Side-chain swaps in a nanobody designed against an archaeal DNA-binding protein

The starting design was a nanobody modelled against helices and adjoining loops of a DNA-binding protein from the TACK group of archaea, possibly a single domain of it. All structures and binding outcomes here were computed, not measured.

Target sequence: MPGYWRREALRWLEDPEEDLSVAEDLLRLGHYAASCFHSQQAAKKAVKAALYDREVEARGHSIQELLSLLARVAGVDVGGLGDDARLLDRHYAPTRYPNLHPGVPLPAHKLYGRGDAEACLRAARNVLSFVRGLLRP

Starting nanobody: EVQLVESGGGQVETGGSLRLSCQASGSISSFYSVAWFRQRPGKEREFVATIYIATGGTTYGSSVKGRFTISRDNAKSTVYLQMNSLKPEDTAVYYCYADRLRRESWGQGTQVTVSS

Folding the sequences together gives this model.
């Protein structure tokens, strides 16, 4: 069972890597908010794949929460990914969550620049790289 | 392809320090991450530390956090692992690993032996 889950979890990295490729294309085309969204999706799916590999089910959690759970079950300190996870959660949660976000929702086209999309992409790459290392045979 | 060469291993007493180096045959500036793994006698290979090249962020295995520090020198294409407060259970072969755009590279390993 664990060996089967391990092989399946590696295959689940195909979807996050595709989301990352889409984020890169959107960045090149000037769709910066959409690029950040797909970067966030790539990272979240990657962390879920690593939790799945460890037979831990996780649904509806932020990247920060998912990484904290993964860190605990894998015996890893992920402090160096903290800023990356916060950045990615910021670009999804504030625009989609109905809770507590003050004032007018941030219009994506006015508040997202190339630098924002590049930072999101770097953050997602870091998270994917971390997960890939954990899923190694 | 990129080659990784580890150095700096050796024998040290409990409580001692060593610094491992991992030199890449080419620039590391485009790498996603460089990591150290180790294989202790009779154990599977395990994660030790990673540095993410674009941001400088780091992650550590819980057993080495606070004792080991990973760092880099991009100009020398080298990543370091400073190992302090060494314990006998840190005895292992230490491997350098690079993650580059769905490619991975491994070094040959360097032995670290911590005597009591």
């Amino acid at each position: 069972m664990p060996g089967y889950w391990r092989r399946e979890a590696l295959r689940w990295l195909e979807d996050p890597e595709e989301d990352l490729s889409v984020a890169e294309d959107l960045l090149r085309l000037g769709h910066y908010a959409a690029s950040c969204f797909h970067s966030q999706q790539a990272a979240k799916k990657a962390v879920k794949a690593a939790l799945y590999d460890r037979e831990v089910e996780a649904r509806g959690h932020s990247i920060q929460e998912l990484l904290s759970l993964l860190a605990r079950v894998a015996g890893v300190d992920v402090g160096g990914l903290g800023d990356d996870a916060r950045l990615l959660d910021r670009h999804y949660a504030p625009t989609r969550y109905p809770n507590l976000h003050p004032g007018v929702p941030l219009p994506a086209h006015k508040l997202y620049g190339r630098g924002d999309a590049e930072a999101c992409l770097r953050a997602a790459r870091n998270v994917l790289s971390f997960v890939r290392g954990l899923l190694r045979p | 392809e990129v080659q990784l060469v580890e150095s700096g291993g050796g024998q040290v007493e409990t409580g001692g320090s060593l610094r491992l180096s991992c030199q890449a045959s080419g620039s590391i500036s485009s790498f996603y991450s460089v990591a150290w793994f180790r294989q202790r006698p009779g154990k599977e290979r395990e994660f030790v530390a990673t540095i993410y090249i674009a941001t400088g962020g780091t992650t550590y295995g819980s057993s080495v956090k606070g004792r080991f520090t990973i760092s880099r020198d991009n100009a020398k294409s080298t990543v370091y692992l400073q190992m302090n407060s060494l314990k006998p259970e840190d005895t292992a072969v230490y491997y350098c690993y690079a993650d580059r755009l769905r490619r991975e590279s491994w070094g040959q390993g360097t032995q670290v032996t911590v005597s009591s």

Numbering runs sequentially along each chain, without an antibody scheme. The nanobody's CDR1 lay against target Arg125 and Ser129, and its CDR2 against Leu81, Arg122, Asn126 and Phe130. CDR3 formed salt bridges with target Glu17, Arg132 and Arg136, while the framework met the target loop at Gly75 to Asp77. Each variant carried one swap in the nanobody and was compared with the reference, the best design up to that point.

The first variant, E104D in CDR3, was predicted to destabilize the complex severely. Glu104 had formed a salt bridge with target Arg136. Aspartate keeps the charge but is one carbon shorter, so reach may have mattered, although the variant had no reliable pose in which to check this.

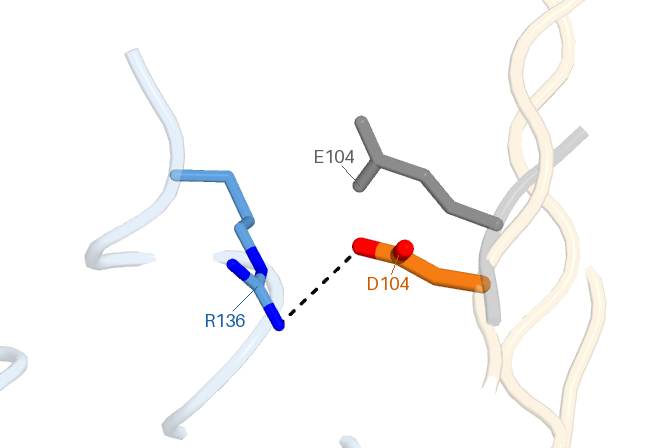
E104D beside target Arg136, with the old side chain in gray, the new one in orange and the target in blue. In every panel, a dashed line is a polar contact in that particular model; the text counts only contacts that most of the models share.

R102H, also in CDR3, made essentially no difference to the calculation. Arg102 had rested against target Glu17 and paired with its charge, whereas the shorter, mostly neutral histidine only grazed it. That salt bridge apparently contributed little, as is common for ion pairs exposed to water.

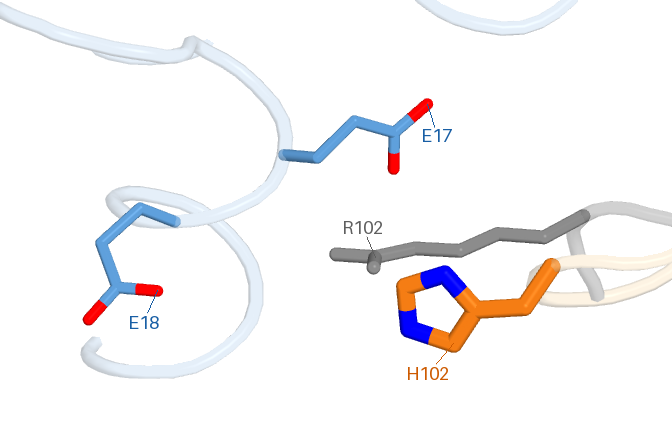
R102H with target Glu17 and Glu18.

The calculation strongly disfavored D99G. In CDR3, Asp99 had hydrogen-bonded to target Ser129 and lain against Arg132 in a salt bridge. Glycine has no side chain to do either job and also loosens the backbone. No convincing placement emerged, so these effects could not be separated.

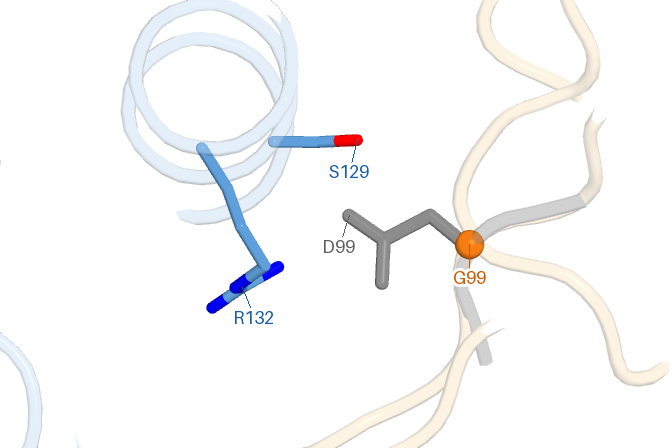
D99G laid onto the earlier design's pose, with target Ser129 and Arg132.

With D99L, the complex was predicted to be greatly destabilized. Leucine is similar to aspartate in shape but cannot hydrogen-bond through its side chain. The binding mode again became uncertain, suggesting that bulk alone did not satisfy target Ser129 and Arg132.

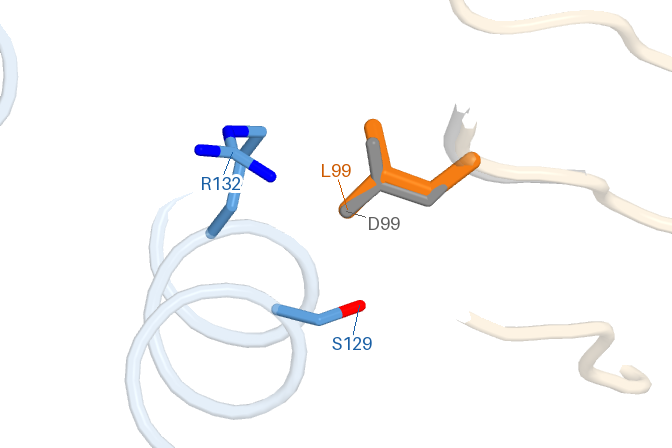
D99L overlaid on the earlier pose, beside target Ser129 and Arg132.

Y52L, in CDR2, was heavily disfavored. The ring of Tyr52 had sat against target Leu81, Asn126 and Phe130, a largely hydrophobic patch. Leucine is hydrophobic too, but it may have lacked the broad, flat face needed to cover that surface. The model could not dock this variant with confidence.

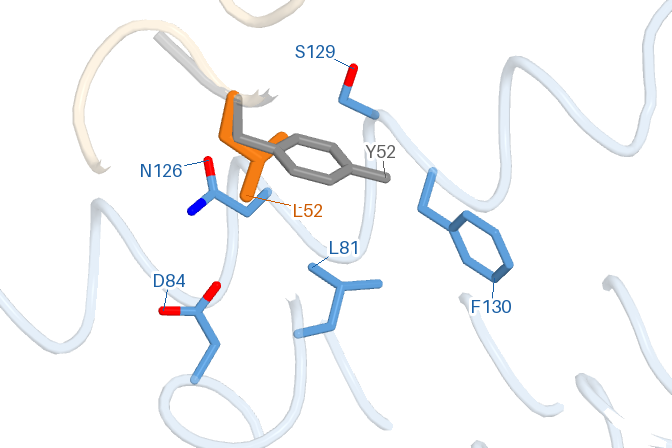
Y52L placed on the earlier pose, among target Leu81, Asp84, Asn126, Ser129 and Phe130.

At the same position, Y52F was predicted to stabilize the complex substantially. Phenylalanine kept the contacts with target Leu81, Asn126 and Phe130. Around it, nanobody Phe47 and Thr59 gained packing against Phe130, and Thr55 against target Arg122. Tyrosine's hydroxyl had made no hydrogen bond to the target, so removing it plausibly avoided burying an unsatisfied polar group and let the surfaces settle closer. This variant became the reference.

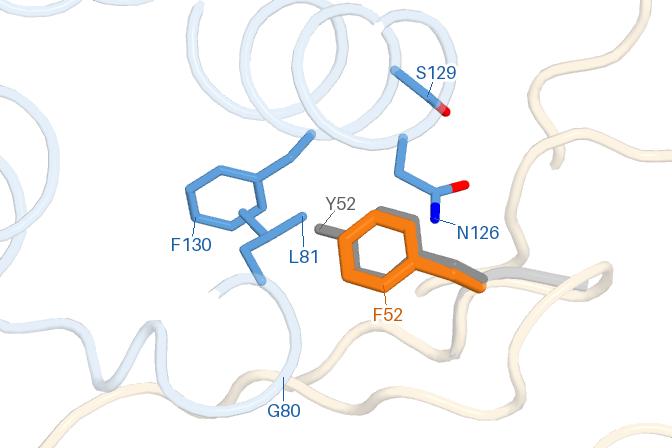
Y52F with target Gly80, Leu81, Asn126, Ser129 and Phe130.

E104D, now made alongside Phe52, was disfavored by the calculation. In this reference, Glu104 lay against target Arg132 and Arg136 and formed a salt bridge with the latter. Aspartate kept the bridge but lost the packing. Elsewhere, nanobody Tyr32 drew away from target Ser129, and Ser62 lost a hydrogen bond to the backbone of target Val76. Both tests suggested that glutamate's length mattered beyond its charge.

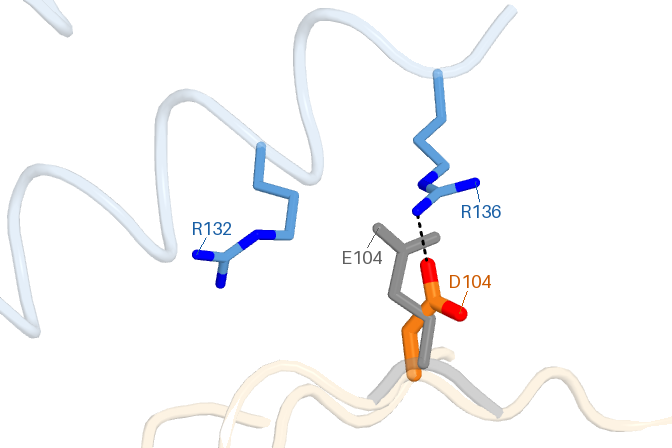
E104D with target Arg132 and Arg136.

Predicted stability held steady with R103T. Neither arginine nor threonine at this CDR3 position made lasting contact with the target, which probably explains why a big change in size and charge went unnoticed.

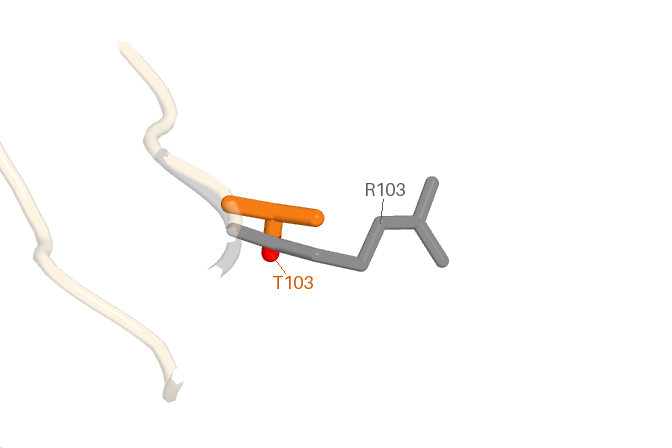
R103T, with no target residue near enough to be drawn.

Y97F, at the base of CDR3, was predicted to destabilize the complex sharply. Both rings lay against target Gly133, so the contacts did not explain the result. Chemically this was the same hydroxyl removal as at position 52, a reminder that a swap's effect depends on its surroundings.

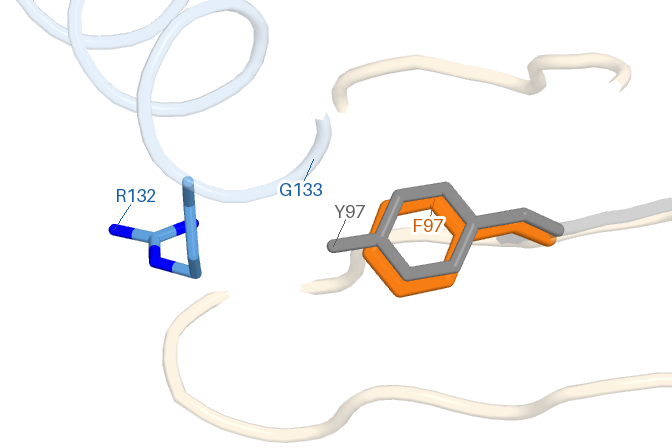
Y97F near target Arg132 and Gly133.

The calculation favored L101G in CDR3. Leu101 had made no persistent contact with the target, but the backbone of Gly101 hydrogen-bonded to target Arg132. Neighboring Arg102 also gained a hydrogen bond to the backbone of target Glu17. Glycine allows backbone angles that other residues resist, and this may have let the loop fit more closely. The swap was carried forward with Y52F as the new reference.

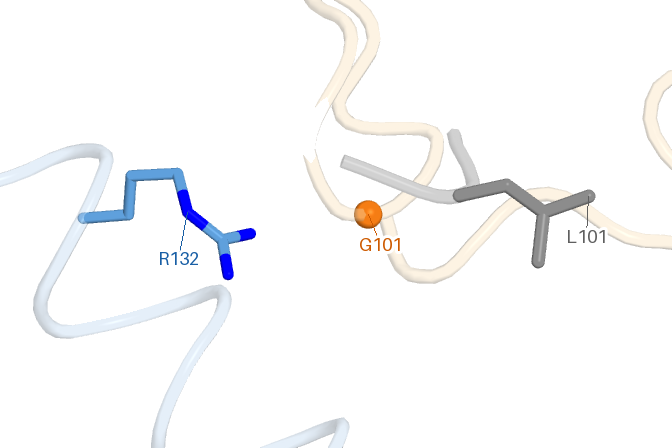
L101G beside target Arg132.

Y97W was neither favored nor disfavored. In this reference, Tyr97 only brushed target Arg132, Gly133 and Arg136, whereas the larger tryptophan packed against them. However, the hydrogen bonds from nanobody Gly101 to Arg132 and from Arg102 to the Glu17 backbone disappeared, so gains and losses may have cancelled. Tyrosine and tryptophan both carry a polar group that phenylalanine lacks, one possible reason they fared better here.

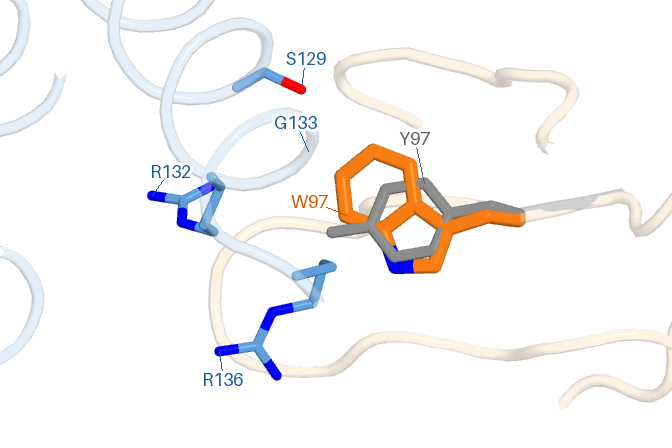
Y97W with target Ser129, Arg132, Gly133 and Arg136.

R102K left the predicted stability about where it was. Arginine had met target Glu17 through packing, a salt bridge and a hydrogen bond to its backbone. Lysine, despite sharing the charge, held no stable contact, and the bond from nanobody Gly101 to target Arg132 was also lost. As with histidine, the interface seemed not to depend on Arg102. The result also cautioned against crediting the benefit of Gly101 to its hydrogen bond alone.

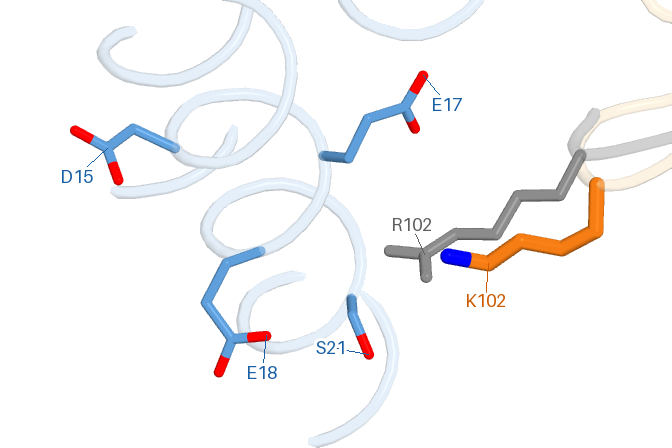
R102K near target Asp15, Glu17, Glu18 and Ser21.

In CDR1, Y32H had no appreciable computed effect. Tyr32 had hydrogen-bonded to target Arg125 and lain against both it and Ser129. Histidine kept only the packing with Arg125, so a smaller ring appeared to be sufficient.

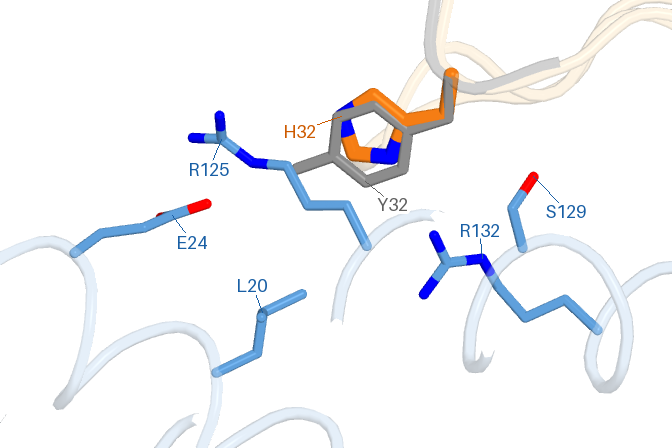
Y32H with target Leu20, Glu24, Arg125, Ser129 and Arg132.

F52I was predicted to be strongly destabilizing. It replaced the ring covering target Leu81, Asn126 and Phe130 with a shorter, branched side chain, and no trustworthy pose resulted. Together with the leucine variant, this pointed to a need for aromatic shape as well as hydrophobicity.

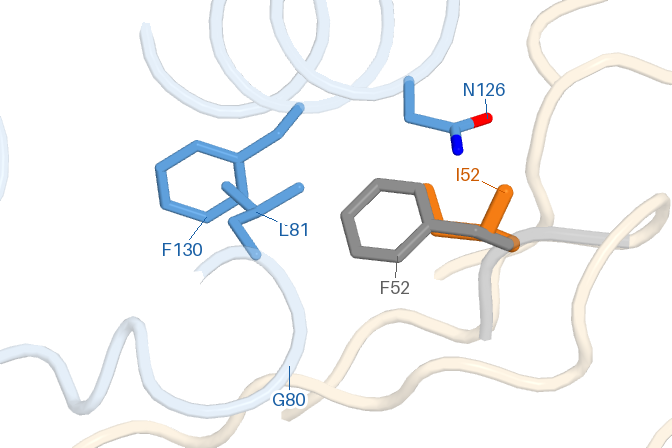
F52I laid onto the earlier pose, with target Gly80, Leu81, Asn126 and Phe130.

G57Q, in CDR2, was disfavored by the calculation. Gly57 had only skimmed target Gly80, while glutamine pressed against it, as did nanobody Thr59. Yet Thr55 lost its hydrogen bond to target Asn126, and Arg102 lost its bond to the Glu17 backbone. The added side chain may have shifted the loop, costing more than the new packing returned.

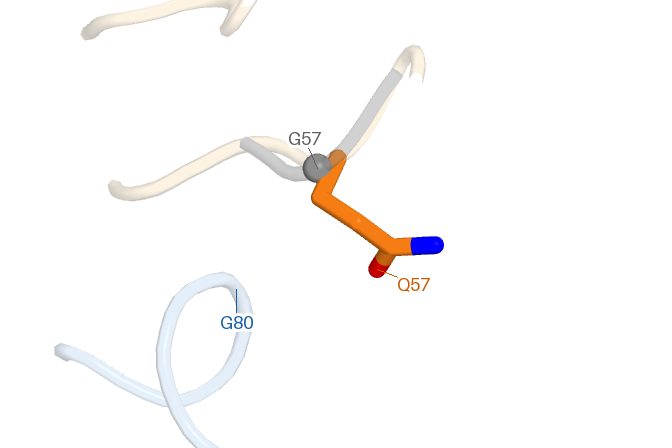
G57Q beside target Gly80.

D99Y came out about level with the reference in predicted stability. Tyrosine gave up aspartate's hydrogen bond to target Ser129 and salt bridge with Arg132, but it still lay against both, added packing on Leu128 and hydrogen-bonded to Glu17. Nanobody Arg102 gained a hydrogen bond from its own backbone to Glu17 and a salt bridge with target Glu18. Meanwhile, Gly101 lost its bond to Arg132, and Glu104 its bridge with Arg136. Negative charge was therefore apparently dispensable at position 99 if other contacts replaced it, although the glycine and leucine variants had been made on the starting design and were not strictly comparable.

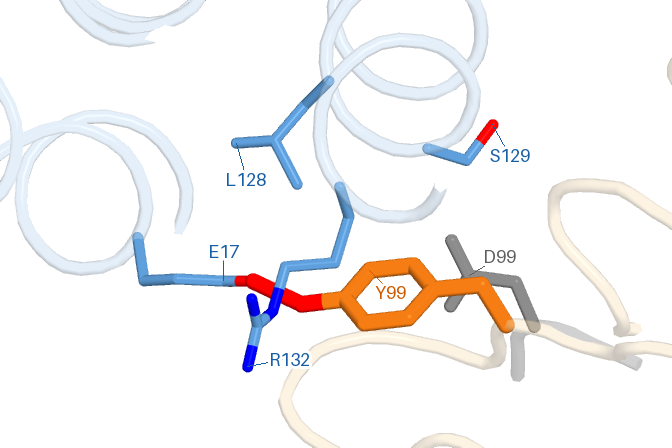
D99Y with target Glu17, Leu128, Ser129 and Arg132.

The best design overall carried Y52F and L101G. It had a confidently modelled interface and was strongly favored over the start.

Final nanobody: EVQLVESGGGQVETGGSLRLSCQASGSISSFYSVAWFRQRPGKEREFVATIFIATGGTTYGSSVKGRFTISRDNAKSTVYLQMNSLKPEDTAVYYCYADRGRRESWGQGTQVTVSS

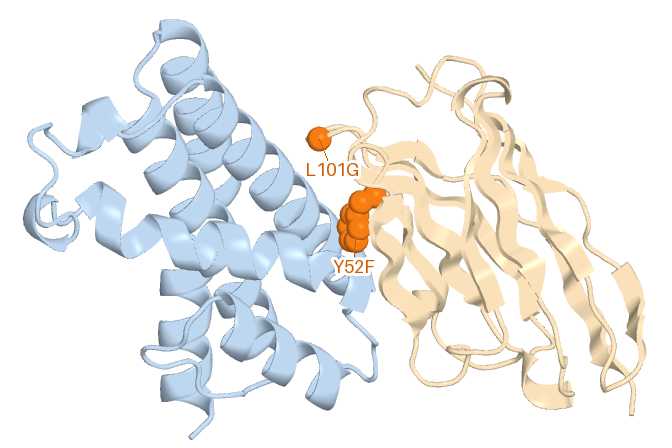
The whole final complex, with the target in pale blue, the nanobody in pale orange and the side chains that differ from the start as orange spheres.

Against this target, the predictions favored a plain aromatic ring at nanobody position 52, covering target Leu81, Asn126 and Phe130, with Phe47 and Thr59 packing alongside. Near target Ser129 and Arg132, they favored a hydrogen-bonding side chain at position 99, either aspartate or tyrosine. They also favored glutamate at 104 facing target Arg136, tyrosine or tryptophan at 97, and glycine at 57 and 101. Positions 32, 102 and 103 tolerated the swaps tried. Framework contacts with target Gly75 to Asp77 remained in the final model but were never tested directly. By these calculations, the choices to avoid were leucine or isoleucine at 52, glutamine at 57, phenylalanine at 97, glycine or leucine at 99, and the shorter acid at 104.